# Side-chain swaps in an antibody Fv against a Pseudomonas DUF6966 protein

The target was a DUF6966 domain-containing protein from Pseudomonas.

Target sequence: MKDIRKISTTLARTAELLRTFGHPQWVDRLEECSLALPQDTAYAFSRLMSLYGGMGSINDVVLYENAKPLLDENNELQGLLSVLHQLCAGSH

Starting Fv, numbered sequentially along each chain: VH: EVQLVESGGGLVKPGGSLKLSCAASGFTVSDHAMSWVRQTPEKRLEWVAMILPRSDRSYYPDSVKGRFTISRDNAKNTLYLQMSSLRSEDTAMYYCARIGRFSPLEYWGQGTLVTVSS VL: DIQMTQSPASQSASLGESVTITCLASQTVDNYVAWYQQKPGKSPQLLIYAASKLADGVPSRFSGSGSGTKFSFKISSLQAEDFVSYYCQQNLLSLMTFGGGTKLEIK

Here is the predicted structure of the unmutated complex.
Amino acid sequence: MKDIRKISTTLARTAELLRTFGHPQWVDRLEECSLALPQDTAYAFSRLMSLYGGMGSINDVVLYENAKPLLDENNELQGLLSVLHQLCAGSH
Amino acid sequence: EVQLVESGGGLVKPGGSLKLSCAASGFTVSDHAMSWVRQTPEKRLEWVAMILPRSDRSYYPDSVKGRFTISRDNAKNTLYLQMSSLRSEDTAMYYCARIGRFSPLEYWGQGTLVTVSS
Amino acid sequence: DIQMTQSPASQSASLGESVTITCLASQTVDNYVAWYQQKPGKSPQLLIYAASKLADGVPSRFSGSGSGTKFSFKISSLQAEDFVSYYCQQNLLSLMTFGGGTKLEIK
Repeated sequence: MKDIRKISTTLARTAELLRTFGHPQWVDRLEECSLALPQDTAYAFSRLMSLYGGMGSINDVVLYENAKPLLDENNELQGLLSVLHQLCAGSH
Repeated sequence: EVQLVESGGGLVKPGGSLKLSCAASGFTVSDHAMSWVRQTPEKRLEWVAMILPRSDRSYYPDSVKGRFTISRDNAKNTLYLQMSSLRSEDTAMYYCARIGRFSPLEYWGQGTLVTVSS
Repeated sequence: DIQMTQSPASQSASLGESVTITCLASQTVDNYVAWYQQKPGKSPQLLIYAASKLADGVPSRFSGSGSGTKFSFKISSLQAEDFVSYYCQQNLLSLMTFGGGTKLEIK
């Protein structure tokens, strides 16, 4: 069973983190998924899952400040991406 | 300068149809999620349609689903609302709006009035 | 559907005072709440998004707060142009819903 509200709030927090560190193209893709919820969950999940894997996927994003990778923020990003994947990819 | 200008409202009998237009300038309409919102004579605001950026996917509340269709013409930079099977409760001022980040309605047009009466 | 209960429906106040308007959501909406101002005969205009963020060009006397289910909108140091109508809106899910509105009247 999908927890749409948790998926939506996790999308929002992921988008906020990505916007803060200069990734507006990823933010646009995440917000598009969020706008399709709850009426079009199959479409939203398909679009979201297509962001994972492949060349230049959302998993490849590294957050930087002053040309240095940010340890805590990258751990948070990867945690959020993992939770989204689990919530959207289960049993469907 | 972002500008949205609605047109096509008028008086229509119950069961009739109307097509509303929203001419957009200052931005490319297909790059943004767009919405129609109506305000009833009692001043209540109700969302009635949304269309995703760069796609034909659209969403509606149950009150209008199957009767209203949002669409756009990218060559004319224009958003549409096709309304059919109109009822008296559809009487309202109809606004088009651009959806911004965090999903607010960040820009609104001036509105076009639809009156459904026998 | 998520219901937004806005209160009060009307409020009287004097120039220079502060007022607070509340919206209660029937379910959590995180911080996905917007506030709009509507002057008579005009369309609504965005003031606040994400519960607390000011839209571009909005004076700092307007503020918003809250998360989850309870949200507040405050106008400090009321000016004459502020005596108009205000609406809250949740937009966490695509089925966006609005509060019933608050008409602010000069005393």

Binding was never measured, and every structure and outcome described here was predicted by computation.

## 1. Heavy-chain Leu52 to Phe

Once heavy-chain Leu52 was swapped to Phe, the binder was predicted to grip the target far more loosely than the starting design. This CDR-H2 leucine had rested against target Leu35. The variant could not be placed reliably on the target, so crowding by the larger ring was only a possible explanation. Leucine was kept.

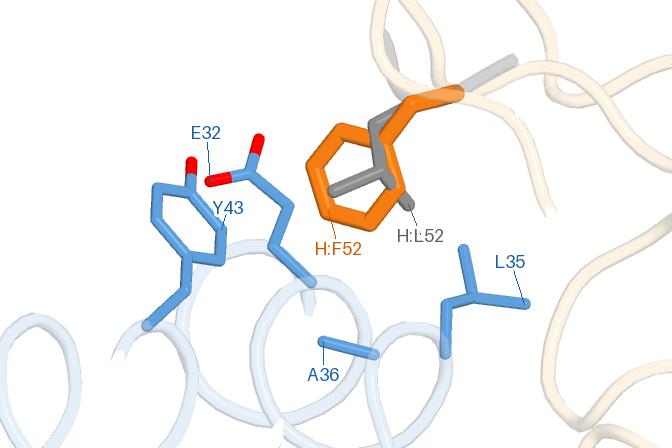
Heavy-chain Leu52 to Phe, with the old side chain in gray, the new one in orange, and target Glu32, Leu35, Ala36 and Tyr43 in blue. Dashes in these pictures mark polar contacts in a single prediction; the text counts only contacts that most of the models share.

## 2. Heavy-chain Tyr59 to Met and Phe102 to Tyr

Swapping heavy-chain Tyr59 to Met and Phe102 to Tyr was expected to weaken binding. Tyr59, in CDR-H2, had lain against target Ala36, Gln39 and Asp40 and hydrogen-bonded to the aspartate. In CDR-H3, the Phe102 backbone had bonded to target Glu31. The variant's binding geometry was uncertain, and neither swap could be blamed alone. Both were discarded.

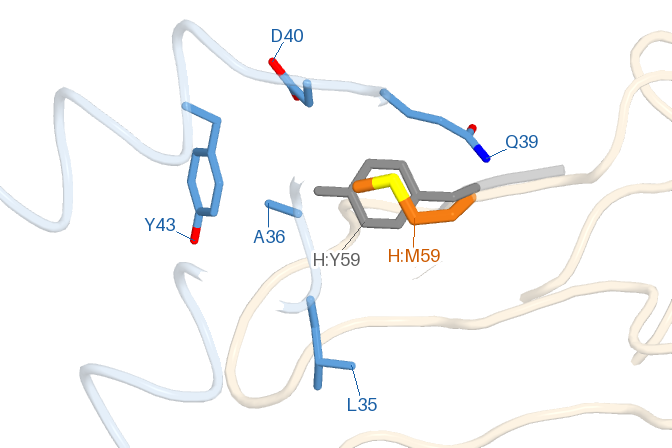
Heavy-chain Tyr59 to Met, with target Ala36, Gln39 and Asp40.

## 3. Heavy-chain Tyr59 to Arg

Heavy-chain Tyr59 to Arg amounted to a large downgrade in predicted binding. Arginine could in principle pair with target Asp40, but no dependable complex emerged. A flexible, charged side chain may have been a poor substitute for the flat ring covering target Ala36 and Gln39. Tyrosine stayed.

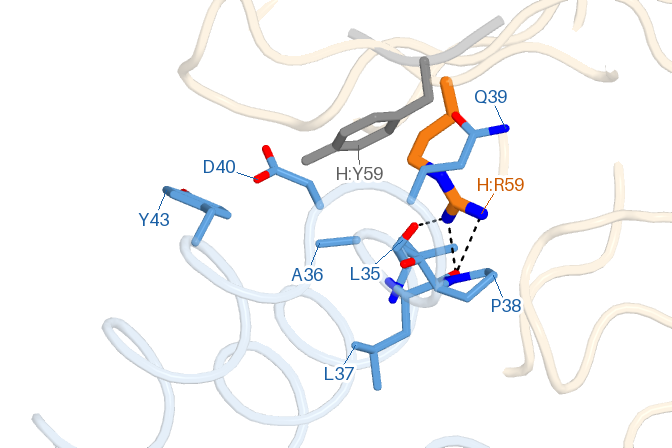
Heavy-chain Tyr59 to Arg, with the target segment from Leu35 to Asp40.

## 4. Light-chain Tyr32 to Asn

The computed outcome of light-chain Tyr32 to Asn was essentially no change in engagement of the target. The CDR-L1 ring had leaned on target Ala12, which the shorter asparagine only grazed. Light-chain Ser94 meanwhile gained packing against target Leu35 and a hydrogen bond to its backbone, perhaps offsetting the loss. The starting design remained the running best.

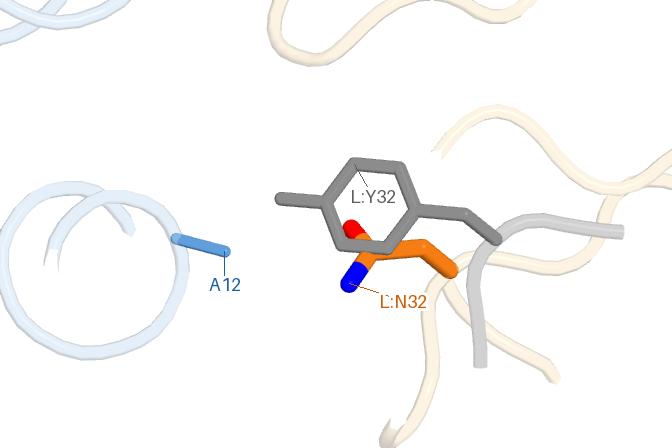
Light-chain Tyr32 to Asn, with target Ala12.

## 5. Light-chain Ser94 to Ile

With light-chain Ser94 swapped to Ile, the modelled grip loosened. This CDR-L3 serine had hydrogen-bonded to the backbone of target Leu37 through both its main chain and its hydroxyl. Isoleucine kept the main-chain bond and replaced the other with packing. A branched, nonpolar group apparently suited this stretch of polar backbone poorly, and the swap was dropped.

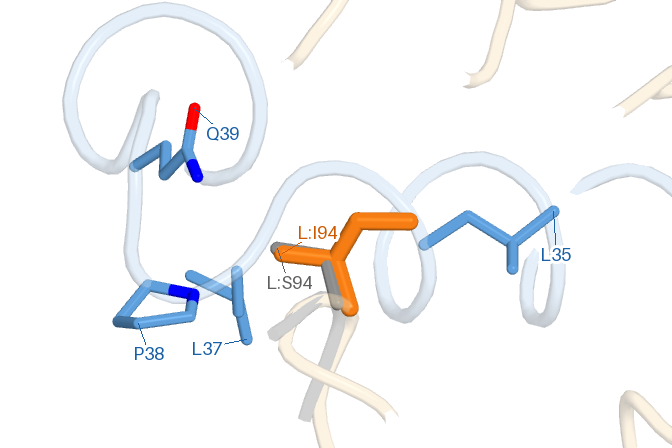
Light-chain Ser94 to Ile, with target Leu35, Leu37, Pro38 and Gln39.

## 6. Light-chain Asp30 to Val

Light-chain Asp30 to Val was expected to improve binding. The CDR-L1 aspartate had touched target Thr9, whereas valine reached both Thr9 and Ala12. Light-chain Tyr32 also gained a hydrogen bond to target Glu31. The small, uncharged residues on this helical face plausibly favored a compact hydrophobic partner over a carboxylate, which is costly to remove from water. This variant became the running best.

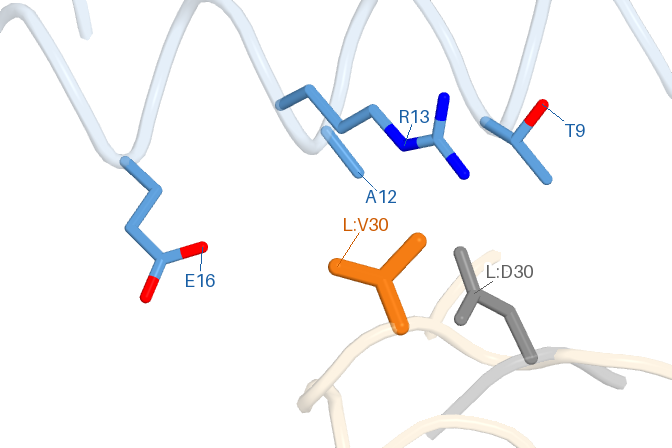
Light-chain Asp30 to Val, with target Thr9, Ala12, Arg13 and Glu16.

## 7. Light-chain Ser94 to Val

Light-chain Ser94 to Val was a downgrade to predicted binding. In the running best, serine hydrogen-bonded to the backbone of target Leu35 and Leu37. Valine made nonpolar contact with these residues and target Gln39, but preserved only the main-chain bond to Leu37. As with isoleucine, added packing seemed not to repay covering polar backbone with hydrocarbon. Serine was retained.

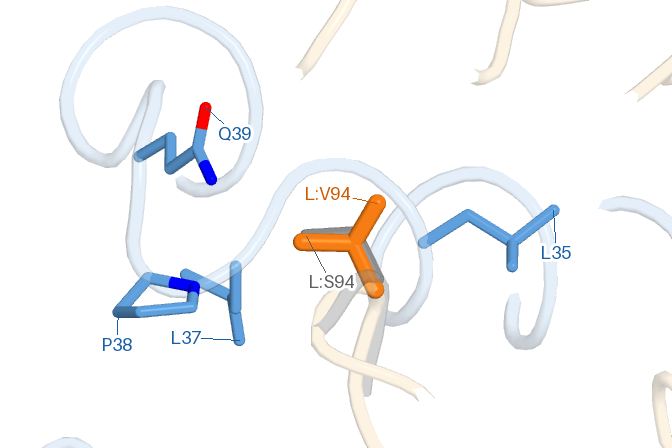
Light-chain Ser94 to Val, with target Leu35, Leu37, Pro38 and Gln39.

## 8. Light-chain Lys53 to Ser

Light-chain Lys53 to Ser produced no clear change in modelled engagement. The CDR-L2 lysine had held no persistent contact, and serine merely brushed target Arg19. The position probably lay too near the edge of the interface for its length or charge to matter much. The swap was not carried forward.

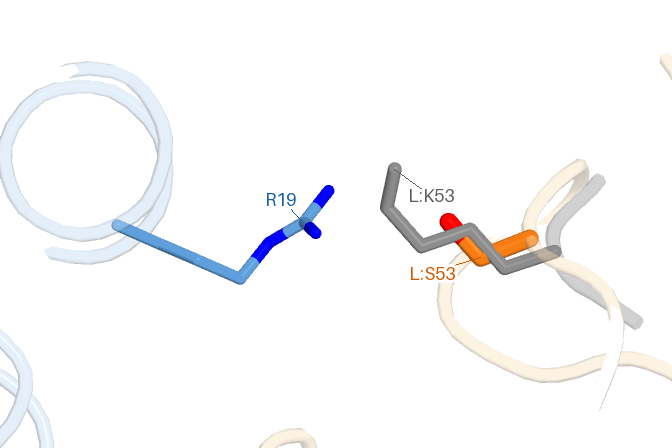
Light-chain Lys53 to Ser, with target Arg19.

## 9. Heavy-chain Ser103 to Leu

Once heavy-chain Ser103 was swapped to Leu, the binder was predicted to hold the target more tightly than the running best. Serine, in CDR-H3, had scarcely reached target Leu35, while leucine settled against both Leu35 and Glu31, probably filling underused space beside that helix. Heavy-chain Phe102 gained contact with target Val27, although light-chain Leu92 lost a backbone hydrogen bond to target Ser34. The swap joined light-chain Val30 in the running best.

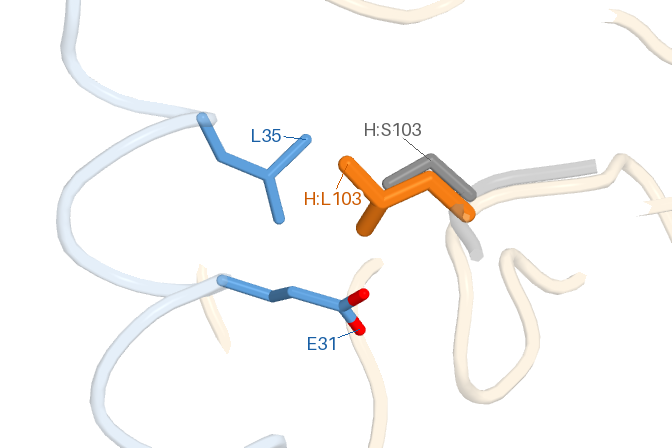
Heavy-chain Ser103 to Leu, with target Glu31 and Leu35.

## 10. Heavy-chain Leu52 to Phe and light-chain Leu95 to Ser

Together, heavy-chain Leu52 to Phe and light-chain Leu95 to Ser were expected to weaken binding. Phenylalanine kept leucine's contacts with target Leu35 and Tyr43 and added Glu32 and Ala36. In CDR-L3, serine largely released target Pro38, which light-chain Leu93 picked up.

Elsewhere in the heavy chain, Tyr59 lost its hydrogen bond to target Asp40, and Arg101 and Phe102 parted from target Pro24 and Val27, respectively. The ring may have displaced its neighbors, but the effects of the two swaps could not be separated. Neither was kept.

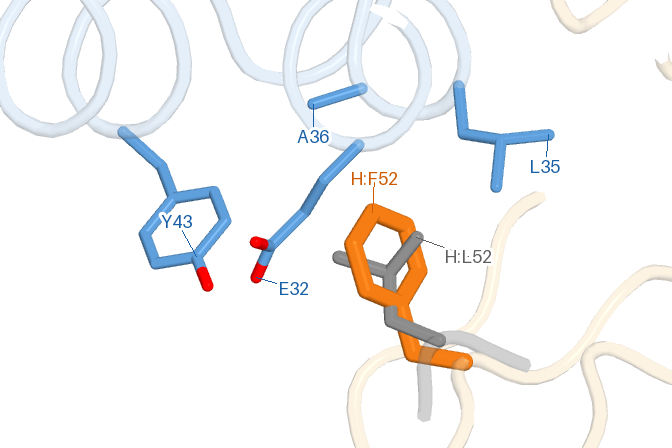
Heavy-chain Leu52 to Phe, with target Glu32, Leu35, Ala36 and Tyr43.

## 11. Light-chain Ser94 to Val, revisited

Light-chain Ser94 to Val, now alongside heavy-chain Leu103, was again a predicted downgrade. Valine lay against target Leu35 and Gln39 and kept the main-chain bond to Leu37, but lacked serine's side-chain bonds to the target backbone. The repetition supported the inference that branched hydrocarbon was unwelcome here, and the running best stood.

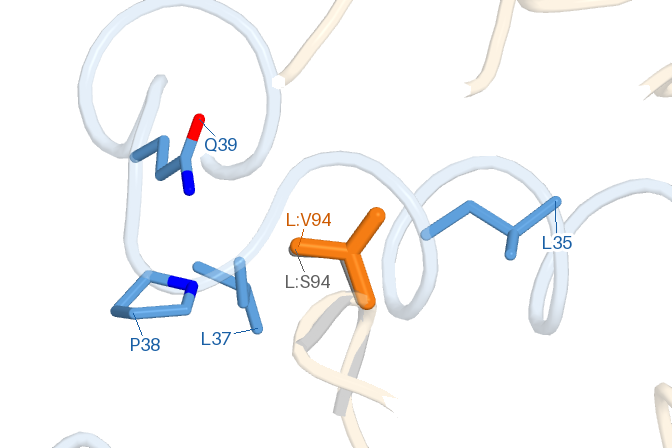
Light-chain Ser94 to Val, beside target Leu35, Leu37, Pro38 and Gln39.

## 12. Light-chain Tyr32 to Asn, revisited

The outcome of repeating light-chain Tyr32 to Asn was little or no change in computed engagement. Tyrosine by now contacted target Ala12 and Glu31 and hydrogen-bonded to the latter, whereas asparagine only skimmed Ala12. Light-chain Val30, Leu92 and Leu93 gained contacts with target Arg13, Thr9 and Pro38, respectively, which may have compensated. Tyrosine remained in place.

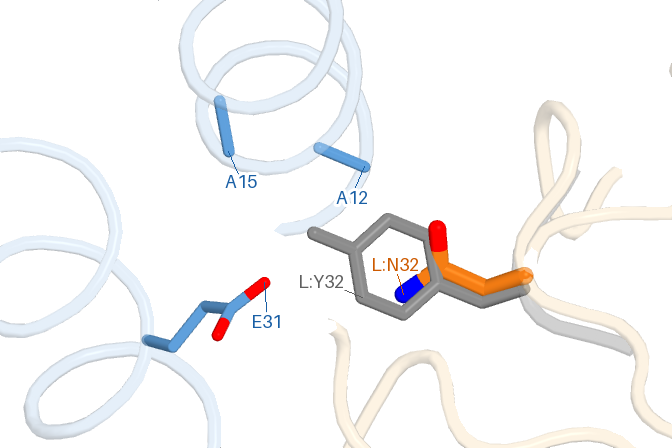
Light-chain Tyr32 to Asn, with target Ala12, Ala15 and Glu31.

## 13. Heavy-chain Phe102 to Tyr

With heavy-chain Phe102 swapped to Tyr, the predicted grip was about as tight as that of the running best. Both rings lay against target Arg19, and the backbone bond to target Glu31 persisted. Tyrosine added a hydrogen bond to Arg19 but gave up contact with target Val27, apparently an even trade. The swap was not adopted, though its neutrality suggested that heavy-chain Met59 had been the liability in variant 2.

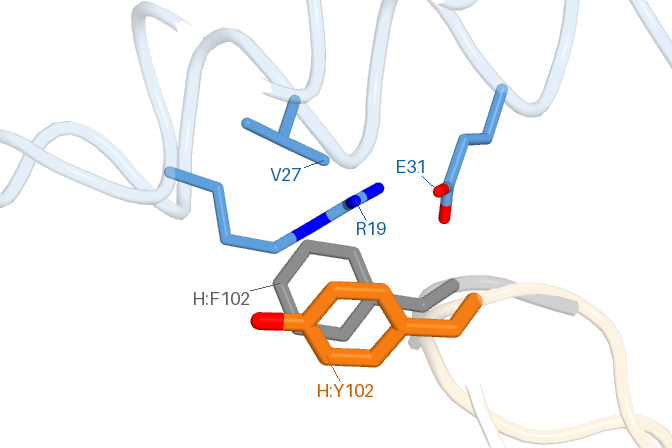
Heavy-chain Phe102 to Tyr, with target Arg19, Val27 and Glu31.

## 14. Heavy-chain Phe102 to Asn and light-chain Ser94 to Asp

Heavy-chain Phe102 to Asn combined with light-chain Ser94 to Asp was expected to improve binding. Asparagine left target Val27, kept the backbone bond to Glu31, and hydrogen-bonded to Arg19 while still resting against it. Aspartate gave up serine's bonds to target Leu35 and Leu37 and only grazed Pro38, so those bonds were not indispensable.

Light-chain Leu92 gained packing with target Thr9 and Ala12, and heavy-chain Arg101 shifted its packing from target Pro24 to Asp28. Heavy-chain Leu52 lost target Tyr43, and light-chain Leu93 lost target Leu37. The benefit may have come from this broader resettling, and neither swap could be credited alone. Both entered the running best.

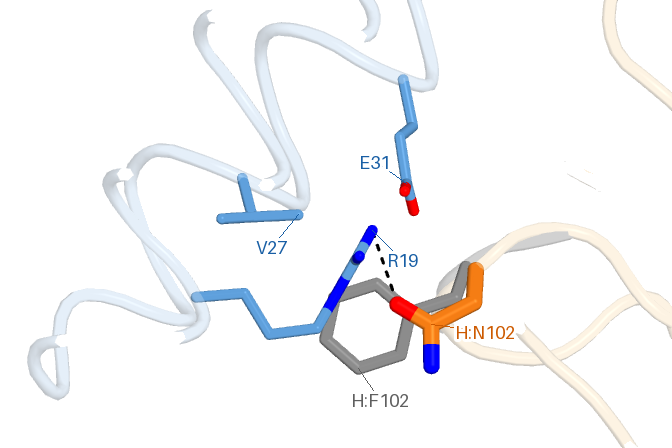
Heavy-chain Phe102 to Asn, with target Arg19, Val27 and Glu31.

## 15. Light-chain Leu95 to Pro

Light-chain Leu95 to Pro represented a severe downgrade to modelled binding. Leucine had pressed against target Leu35, whereas proline found no lasting partner. Light-chain Leu92 lost target Thr9 and Ala12, and heavy-chain Arg57 lost its packing with target Asp40, although light-chain Leu93 regained target Leu37. Because proline restricts the backbone, it may have reshaped CDR-L3 as well as removing a hydrophobic contact. The swap was rejected.

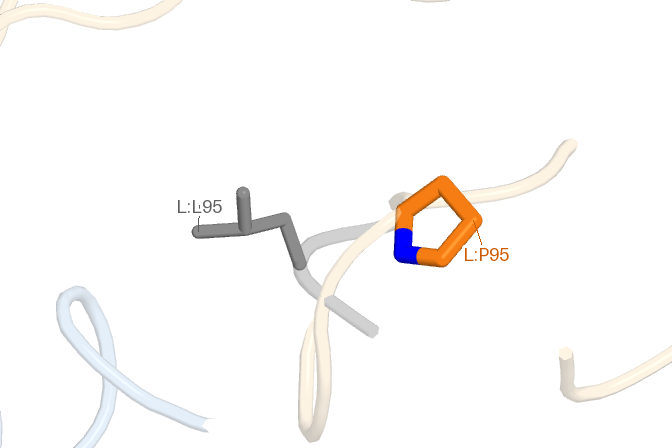
Light-chain Leu95 to Pro, with the previous binder superimposed on the new pose.

## 16. Heavy-chain Arg57 to Gln

The predicted outcome of heavy-chain Arg57 to Gln was a large loss of engagement. The CDR-H2 arginine had lain against target Asp40 and Tyr43 and formed a salt bridge with the aspartate. Neutral glutamine retained only Tyr43, and heavy-chain Arg101 lost its packing with target Asp28. The missing charge pair was the likeliest cause, and arginine was kept.

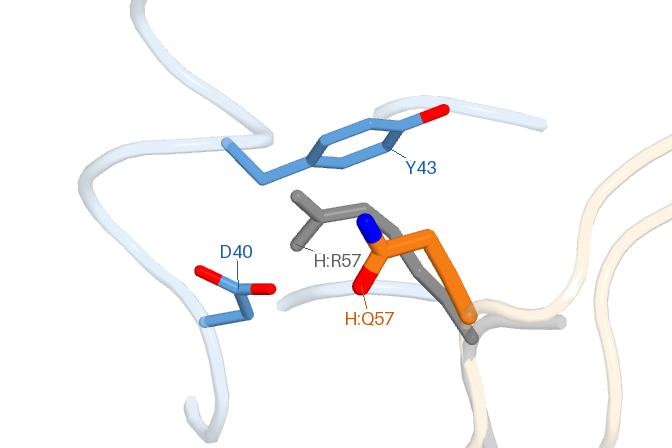
Heavy-chain Arg57 to Gln, with target Asp40 and Tyr43.

## 17. Light-chain Leu92 to Lys

Once light-chain Leu92 was swapped to Lys, the computed grip was looser than that of the running best. The CDR-L3 leucine had covered target Ser8, Thr9 and Ala12. Lysine still touched Ala12 and hydrogen-bonded to Thr9 and, through its backbone, to Ser8. Light-chain Asn31 gained packing with target Glu16, but light-chain Val30 and heavy-chain Arg57 lost theirs with target Thr9 and Asp40. This helical face again seemed to prefer hydrophobic cover to charge, and leucine stayed.

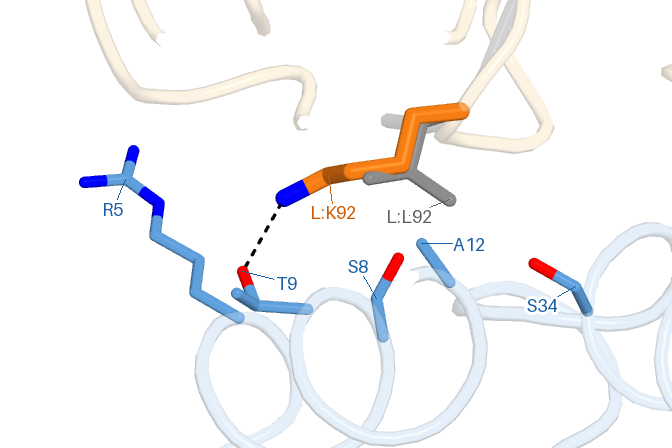
Light-chain Leu92 to Lys, with target Ser8, Thr9 and Ala12.

## 18. Heavy-chain Ala33 to Leu and Tyr59 to Arg

Swapping heavy-chain Ala33 to Leu and Tyr59 to Arg was expected to weaken binding greatly. Leucine, in CDR-H1, met target Leu35, which alanine had hardly reached. Arginine kept contact with target Ala36 and Gln39, bonded to the Ala36 backbone and formed a salt bridge with Asp40.

However, heavy-chain Leu52, Pro53 and Arg57 lost their packing with target Leu35, Glu32 and Asp40, respectively, suggesting that CDR-H2 had been unseated. Arginine had fared poorly alone in variant 3, although leucine may also have contributed. Both swaps were discarded.

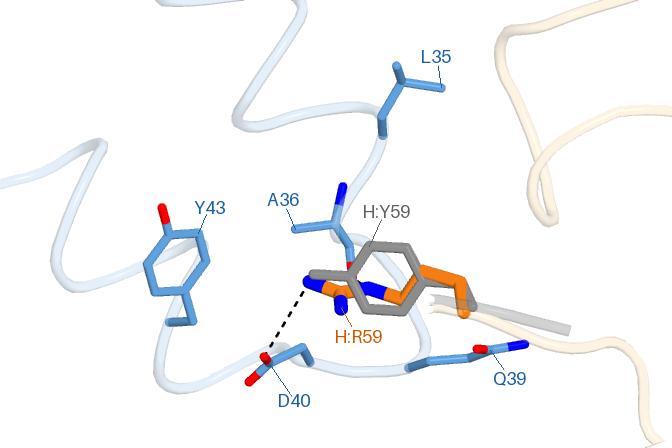
Heavy-chain Tyr59 to Arg, with target Leu35, Ala36, Gln39, Asp40 and Tyr43.

## The final design and the target's preferences

Variant 14 was the best overall, with far better predicted binding than the start. It carried light-chain Asp30 to Val and Ser94 to Asp, together with heavy-chain Phe102 to Asn and Ser103 to Leu.

Final Fv: VH: EVQLVESGGGLVKPGGSLKLSCAASGFTVSDHAMSWVRQTPEKRLEWVAMILPRSDRSYYPDSVKGRFTISRDNAKNTLYLQMSSLRSEDTAMYYCARIGRNLPLEYWGQGTLVTVSS VL: DIQMTQSPASQSASLGESVTITCLASQTVVNYVAWYQQKPGKSPQLLIYAASKLADGVPSRFSGSGSGTKFSFKISSLQAEDFVSYYCQQNLLDLMTFGGGTKLEIK

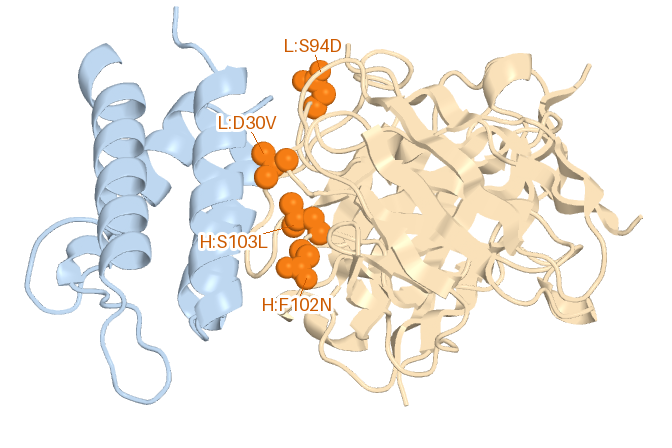
The final complex, with the target in pale blue, the binder in pale orange, and side chains that differ from the start as orange spheres.

The predictions favored moderately sized aliphatic side chains on two helical patches. Heavy-chain Met50, Leu52 and Leu103 and light-chain Leu95 gathered around target Leu35, while light-chain Val30 and Leu92 covered target Thr9 and Ala12. At the target loop containing Gln39 and Asp40, they favored the positive charge of heavy-chain Arg57 beside the hydrogen-bonding ring of heavy-chain Tyr59. Salt bridges from heavy-chain Arg54 and Arg101 to target Glu32 and Asp28 were also present, but these positions were never varied.

Light-chain positions 32 and 53 tolerated smaller polar residues, and heavy-chain position 102 tolerated tyrosine. Heavy-chain Asn102 and light-chain Asp94 were favored as a pair but were not tested separately.

The predictions argued against charge at light-chain positions 30 and 92, branched hydrophobic residues at 94, and proline at 95. In the heavy chain, they disfavored phenylalanine at 52, loss of the charge at 57, and arginine at 59, even where a replacement made new contacts of its own.